# Nanobody design against a Methylobacterium DUF6197 family protein

The target is a DUF6197 family protein from Methylobacterium, possibly a single domain of it.

Target sequence: MSDALEQLRASRSLLADPAAWTRETYARDRYGDPVHSAFDEAACWCAYGALERQGASGSSEASEYLRSAALVLFDSWPACVNDDRGHEAVLHMFDRAIELAESQS

Starting nanobody, numbered sequentially: QVQLQESGGGLVQSGGSLRLSCAASRNINSLNIVGWYRQAPGNQRELVASIARIGLAVYVDSVKGRFTISRDIAENTVYLQMNSLNPEDTAVYYCKGVYDRGRNPTEYWGKGTQVTVSS

Co-folded model of the target and the binder:
């Protein structure tokens, strides 16, 4: 199993609860203030923030799968899907990214 | 800034083939995704196919099996091979490149190339 697939699956699992998801910044603490996505204080994440917490940078293979998913599903980018389409769309985007990554392994 | 230039459009009979090229002015491997879009008169521009920096190609259902997207990194060019063309494929075809390192993606668009499929 590739690092990308593991990172996508872990991010999907992290975001399963709507309370763990947020808009407009990579991560927030329990008070709603922006924090670094990898900090122990982080309590919710956007799509890219979840990947970053799993060790997947913006240049990572995992991020490229997520971009392809956003394009195919929504003709959009992950940040725009996250902020404009909301949590259910983000989960759909991750599920498609996982499918794409599985087809390559 | 990246400049994209499409070529290879033209008039072709139904059932025919064309290959479109999208030449980039700079290293095409710096773009996260390069995609082909098309716009027929009276319609919105729609995705046809894309290729990611990691080599992953994806297609919309209407062209799957007939169109193939590929790239040549050394030539800074992305291709769209279009086979089994039919009149419904008639459109202006655009190349788009996306540079996305997080929250502020940048899109680069070509000027388009006309593809006309006669019956």
């Amino acid at each position: 199993m590739s690092d990308a697939l593991e990172q996508l699956r872990a991010s999907r699992s992290l975001l399963a609860d709507p309370a763990a998801w947020t808009r407009e910044t990579y991560a927030r603490d329990r008070y709603g203030d922006p924090v670094h996505s990898a900090f122990d204080e982080a309590a919710c994440w956007c799509a890219y923030g979840a990947l970053e917490r799993q060790g997947a940078s913006g240049s990572s293979e995992a991020s490229e799968y997520l971009r392809s998913a956003a394009l195919v599903l929504f003709d959009s980018w992950p940040a725009c899907v996250n902020d404009d389409r909301g949590h259910e769309a983000v989960l759909h985007m991750f599920d498609r990214a996982i499918e794409l990554a599985e087809s390559q392994s | 800034q990246v400049q994209l230039q499409e070529s290879g459009g033209g008039l072709v009979q139904s059932g025919g083939s064309l290959r479109l090229s999208c030449a980039a002015s700079r290293n095409i491997n710096s773009l996260n995704i390069v995609g082909w879009y098309r716009q027929a008169p009276g319609n919105q521009r729609e995705l046809v196919a894309s290729i990611a920096r990691i080599g992953l190609a994806v297609y919309v259902d209407s062209v799957k099996g007939r169109f193939t997207i590929s790239r040549d990194i050394a030539e800074n060019t992305v291709y769209l091979q279009m086979n089994s063309l039919n009149p419904e494929d008639t459109a202006v075809y655009y190349c788009k490149g996306v540079y996305d390192r997080g929250r502020n993606p940048t899109e680069y668009w070509g000027k388009g190339t006309q593809v006309t499929v006669s019956s």

All structures and binding effects described here are computed predictions, and none has been measured.

## Mutant 1: p.Ile33Leu/p.Gly102Leu

The nanobody's Ile33, in CDR1, rests against target Arg67 and Leu71, while its Gly102, in CDR3, grazes target Tyr26, Tyr48 and Ala79. With leucine at both positions, the modelled interface deteriorates. No reliable pose emerges. A side chain replacing glycine could crowd the loop, but either mutation may be responsible.

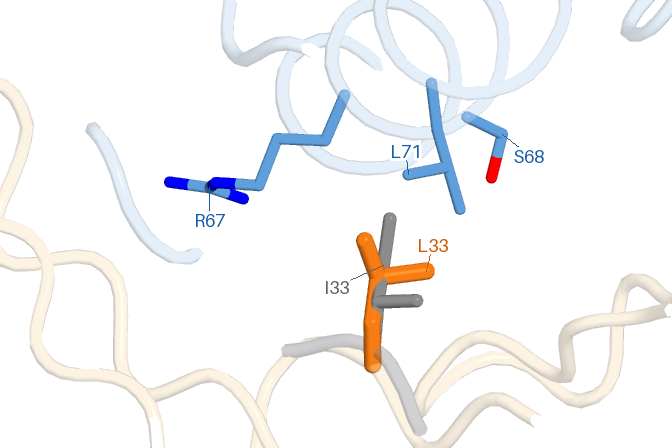
The p.Ile33Leu site near target Arg67, Ser68 and Leu71, with the old side chain gray, the new one orange and target residues blue. The close-ups each come from a single predicted structure, whose polar contacts are dashed; a bond that most other predictions lack is treated as absent in the text.

## Mutant 2: p.Asn32Glu

In CDR1, Asn32 hydrogen-bonds to target Glu64 and leans on target Arg67. The modelled interface deteriorates sharply with glutamate, which leaves the binding pose uncertain. The likely problem is a longer, negatively charged side chain that cannot donate a hydrogen bond to the neighbouring acid.

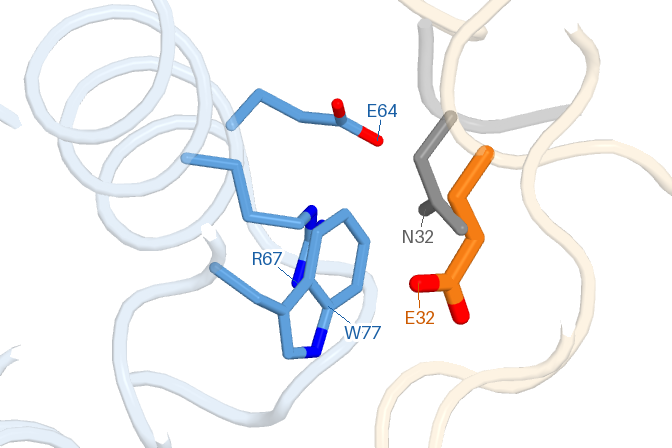
The p.Asn32Glu site with target Glu64, Arg67 and Trp77.

## Mutant 3: p.Asn32Gln

Glutamine keeps the amide that the nanobody's Asn32 presents to target Glu64 and Arg67, but adds a methylene. The modelled interface deteriorates, though less than with glutamate. Again there is no dependable pose. Together, the two mutants suggest that extra length fits poorly and negative charge adds a further penalty.

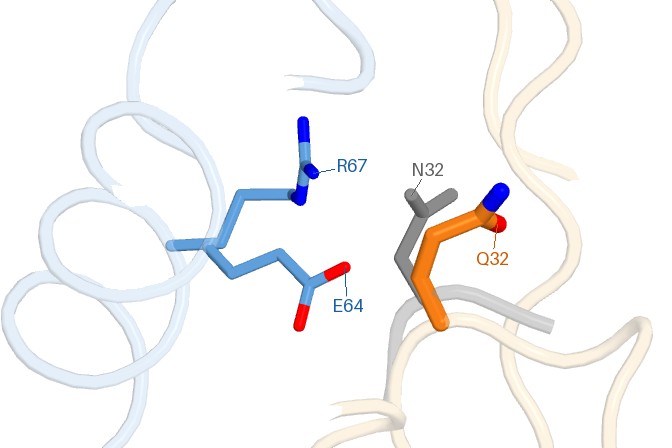
The p.Asn32Gln site with target Glu64 and Arg67.

## Mutant 4: p.Ile33Asn/p.Glu107Phe

This pair replaces CDR1 Ile33, which contacts target Arg67 and Leu71, and CDR3 Glu107, which lies against target Trp77. The modelled interface improves, and the double mutant becomes the current lead.

The nanobody's Asn33 only brushes the target helix, and its Phe107 has no consistent partner. Elsewhere, nanobody Arg53, Val58 and Arg103 gain packing against target Glu64, Leu100 and Ala79, respectively, while nanobody Asp100 loses its packing on target Tyr48. The nanobody may have settled differently, but this comparison cannot assign the gain to either mutation.

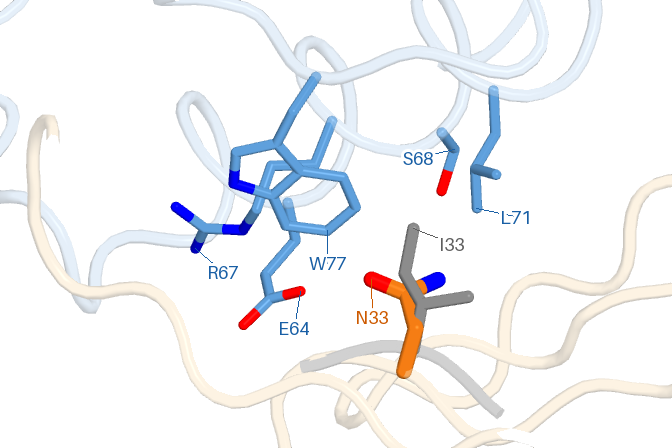
The p.Ile33Asn site with target Glu64, Arg67, Ser68, Leu71 and Trp77.

## Mutant 5: p.Leu56Gln

Leu56 of CDR2 sits against the target's helical residues Tyr65, Leu100 and Gln104. Glutamine makes the modelled interface deteriorate severely. The complex has no trustworthy pose, plausibly because a polar amide is costly to bury against aromatic and aliphatic surfaces.

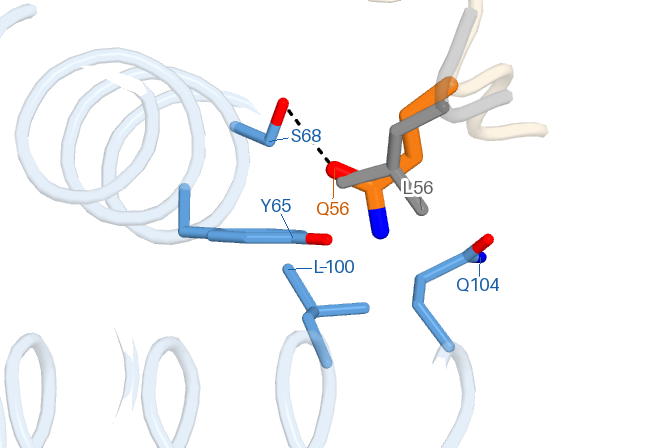
The p.Leu56Gln site with target Tyr65, Ser68, Leu100 and Gln104.

## Mutant 6: p.Arg53Asn/p.Ile54Tyr

In CDR2, Arg53 packs and forms a salt bridge with target Glu64, and hydrogen-bonds to the backbone of target Ser59. Its neighbour Ile54 touches target Glu64 and Tyr65. Changing both, the modelled interface deteriorates markedly, and no pose can be assigned with confidence. Asparagine lacks arginine's reach and charge, and tyrosine may be too bulky, but their effects cannot be separated.

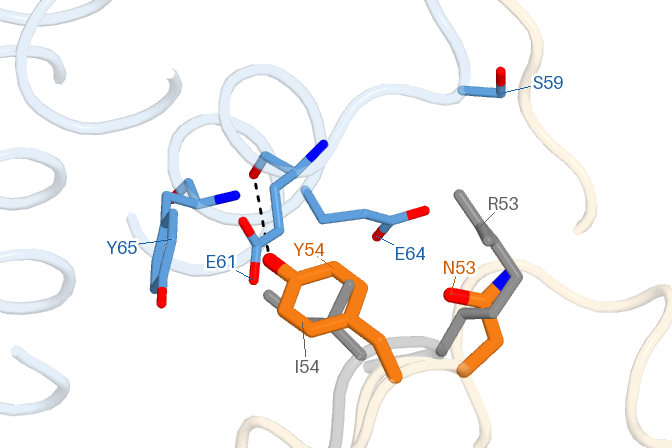
The p.Arg53Asn/p.Ile54Tyr sites with target Ser59, Glu61, Glu64 and Tyr65.

## Mutant 7: p.Leu56Ala

Alanine shortens the nanobody's Leu56, which meets target Tyr65, Leu100 and Gln104, to a methyl group. A large deterioration of the modelled interface follows, with no reliable pose. Read alongside glutamine, this suggests that the site needs both nonpolar character and enough volume to fill it.

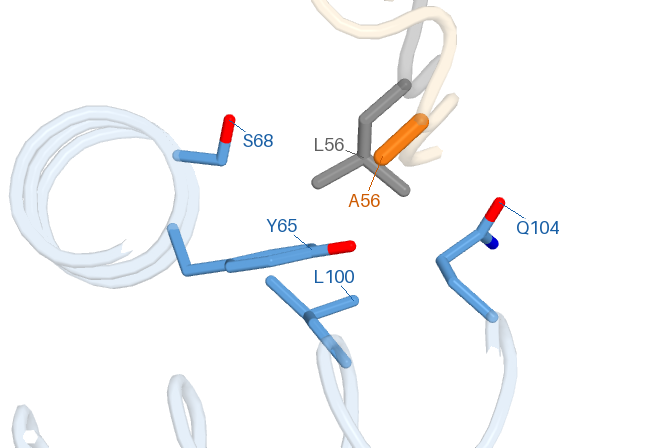
The p.Leu56Ala site with target Tyr65, Ser68, Leu100 and Gln104.

## Mutant 8: p.Arg103Tyr

CDR3 Arg103 forms a salt bridge with target Asp83 and lies along target Glu24, Tyr26 and Ala79. With tyrosine, the modelled interface improves, making this the current lead.

The nanobody's Tyr103 keeps those packing partners, adds target Cys46 and Asp83, and hydrogen-bonds to Asp83. The ring probably fills this site more fully while its hydroxyl satisfies the acid, so a positive charge appears unnecessary.

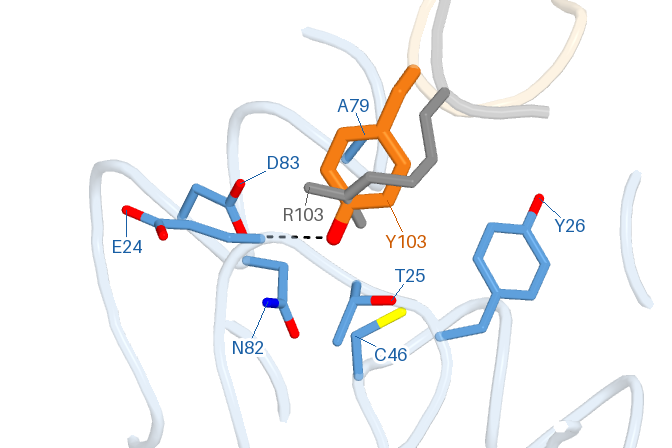
The p.Arg103Tyr site with target Glu24, Tyr26, Cys46, Ala79 and Asp83.

## Mutant 9: p.Pro105Ile

Pro105, in CDR3, rests on Trp77 in a target loop. Isoleucine improves the modelled interface and is carried into the current lead.

The new side chain still contacts target Trp77, and nanobody Asn33 and Val98 now do too. Nanobody Asp100 regains its packing on target Tyr48, although nanobody Asn32 loses its hydrogen bond to target Glu64. A branched hydrophobic residue without proline's backbone constraint may let the loops close around the tryptophan.

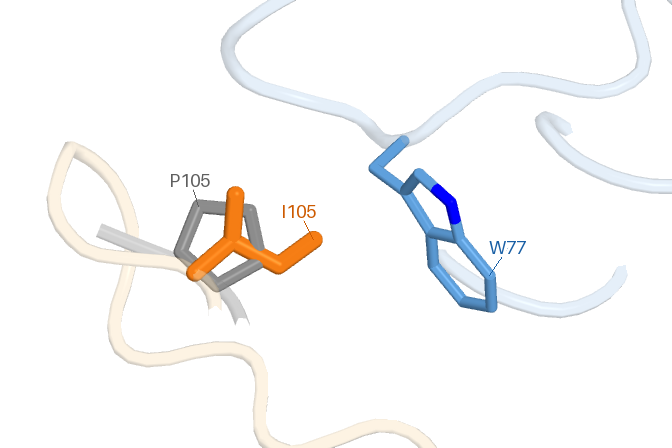
The p.Pro105Ile site with target Trp77.

## Mutant 10: p.Phe107Glu

In the current lead, nanobody Phe107 has come to lie against target Trp77. Restoring glutamate leaves the modelled interface about as good as before, so phenylalanine stays. The glutamate hydrogen-bonds to that tryptophan, apparently a fair exchange for aromatic packing.

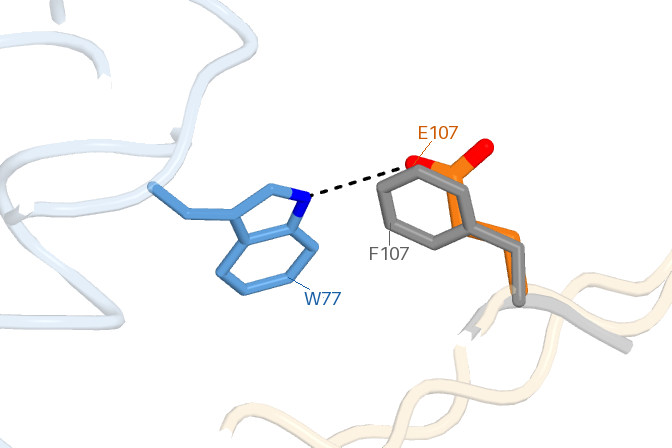
The p.Phe107Glu site with target Trp77.

## Mutant 11: p.Asn33Ile

This mutation restores isoleucine in CDR1, where Asn33 now touches target Trp77. The modelled interface deteriorates.

The nanobody's Ile33 nevertheless contacts target Arg67, Leu71 and Trp77. Nanobody Asn32 and Asp100 gain hydrogen bonds to target Glu64 and Arg67, respectively, and nanobody Ile54 reaches target Glu61. These added contacts do not explain the result. With mutant 10, it suggests that position 33 drove the gain in mutant 4, although the surrounding sequence has since changed.

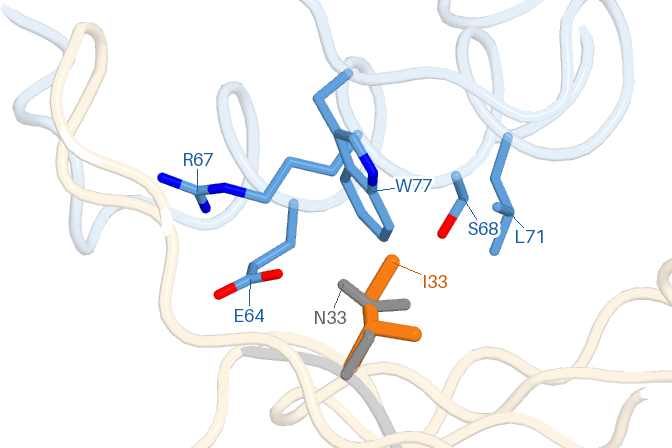
The p.Asn33Ile site with target Glu64, Arg67, Ser68, Leu71 and Trp77.

## Mutant 12: p.Arg53Tyr

The nanobody's Arg53 bridges the backbone of target Ser59 and the side chain of target Glu64. Under tyrosine, the modelled interface deteriorates.

The backbone hydrogen bond and the packing survive, but the salt bridge disappears. Nanobody Leu56 also loses touch with target Leu100, while nanobody Asn32 recovers its bond to target Glu64. Positive charge probably matters here, consistent with mutant 6, which also removes it.

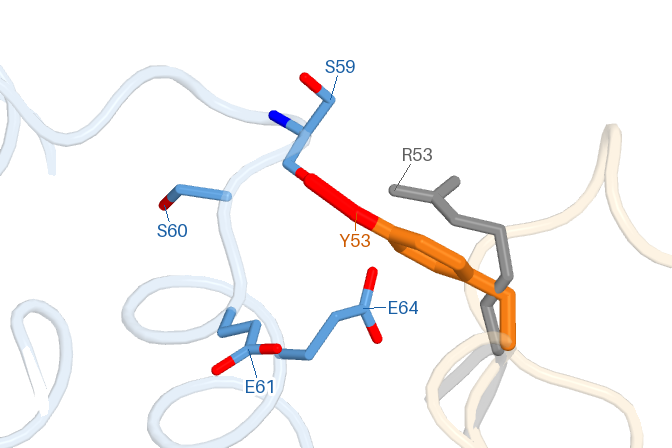
The p.Arg53Tyr site with target Ser59, Ser60, Glu61 and Glu64.

## Mutant 13: p.Asp100Gly

CDR3 Asp100 hydrogen-bonds to target Tyr48, forms a salt bridge with target Arg67 and packs against both. Without its side chain, the modelled interface deteriorates steeply.

Glycine merely grazes target Trp77. Nanobody Tyr103 loses a backbone hydrogen bond to target Glu24 and its contact with target Thr25, and nanobody Asn33 leaves target Trp77. New contacts from nanobody Asn32, Ile54 and Gly102 do not compensate. The aspartate seems to anchor CDR3 and help position its neighbours.

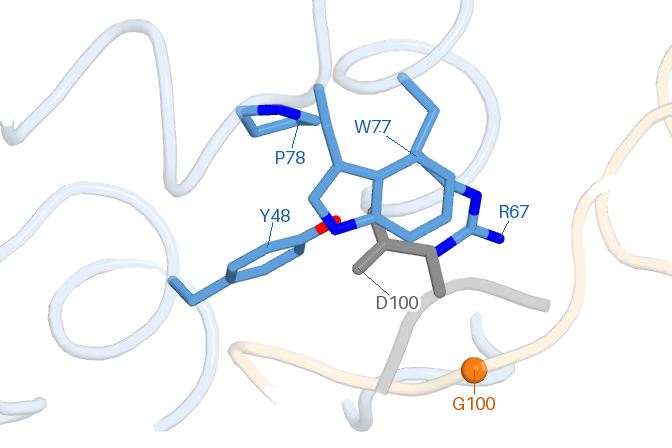
The p.Asp100Gly site with target Tyr48, Arg67, Trp77 and Pro78.

## Mutant 14: p.Arg101Gly

Arg101 in CDR3 makes only glancing contact with target Tyr26. The modelled interface is essentially unchanged in quality by glycine, and the current lead keeps arginine. The faint contact persists, and nanobody Asn32 regains its bond to target Glu64. This arginine probably contributes little to the interface.

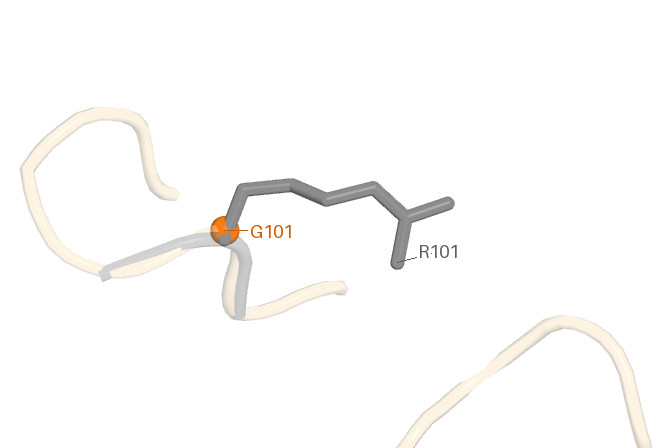
The p.Arg101Gly site, with no target residue near enough to be drawn.

## Mutant 15: p.Asp100Met

Methionine puts a flexible, nonpolar side chain where nanobody Asp100 engages target Tyr48 and Arg67. Here the modelled interface deteriorates drastically, and the pose is unresolved. Since glycine also fares badly, the site probably needs the carboxylate's charge and hydrogen bonding, which bulk cannot replace.

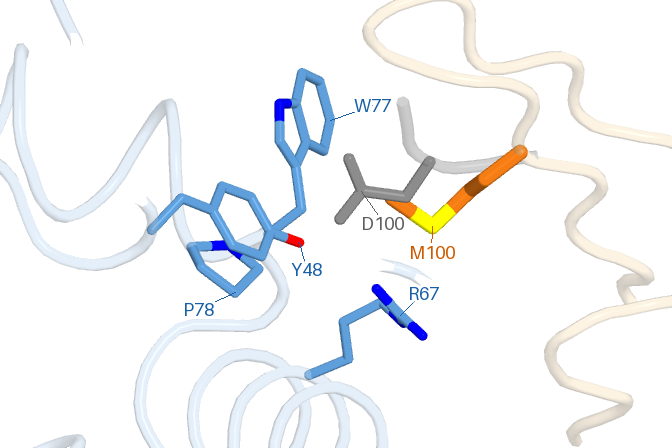
The p.Asp100Met site with target Tyr48, Arg67, Trp77 and Pro78.

## Mutant 16: p.Ser50Gly

Ser50 of CDR2 lies just within reach of target Leu71. The modelled interface improves with glycine, which joins the current lead.

Contact at this position remains marginal, and nanobody Asn32 recovers its hydrogen bond to target Glu64. That bond also returns in mutants that bring no gain, so the contacts do not explain the improvement.

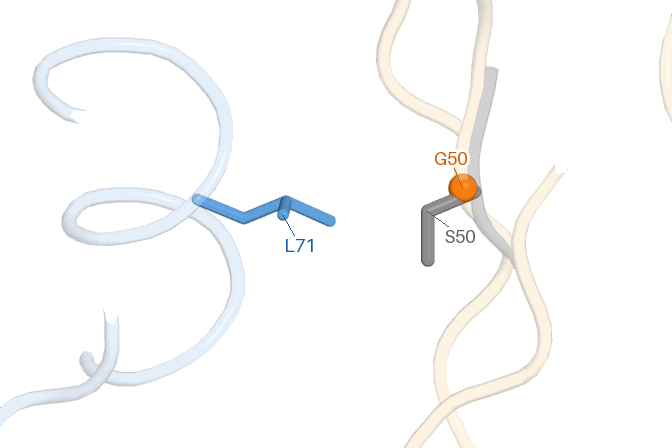
The p.Ser50Gly site with target Leu71.

## The resulting design

Mutant 16 is the best design overall, carrying p.Ile33Asn/p.Ser50Gly/p.Arg103Tyr/p.Pro105Ile/p.Glu107Phe. Its modelled interface is confidently placed and greatly improved over the starting one.

Final sequence: QVQLQESGGGLVQSGGSLRLSCAASRNINSLNNVGWYRQAPGNQRELVAGIARIGLAVYVDSVKGRFTISRDIAENTVYLQMNSLNPEDTAVYYCKGVYDRGYNITFYWGKGTQVTVSS

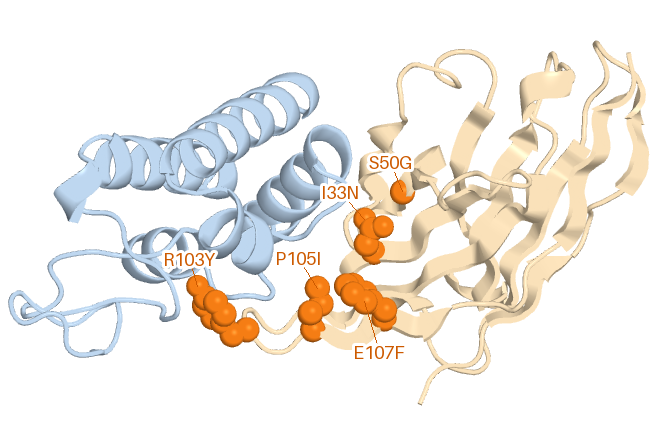
The whole final complex, with the target pale blue, the nanobody pale orange and side chains that differ from the start as orange spheres.

## What this target wants from a binder

The predictions favor two charged anchors on the nanobody: Asp100 against target Tyr48 and Arg67, and Arg53 against target Glu64 and the Ser59 backbone. They also favor a leucine-sized hydrophobe at nanobody position 56, facing target Tyr65, Leu100 and Gln104, and a short amide at position 32, beside target Glu64.

In CDR3, the preferred residues are tyrosine at 103, combining broad packing with a hydrogen bond to target Asp83, and isoleucine at 105, against target Trp77. Nanobody Asn33 and Gly50 are favored for less obvious reasons, while positions 101 and 107 tolerate the alternatives tried. Framework Tyr37 and Leu47 contact target Asp75 and Leu71, respectively, but remain untested.

The predictions argue against neutralizing either anchor, shrinking nanobody Leu56 or making it polar, lengthening nanobody Asn32, especially with an acid, and restoring isoleucine at position 33 merely because it makes more contacts.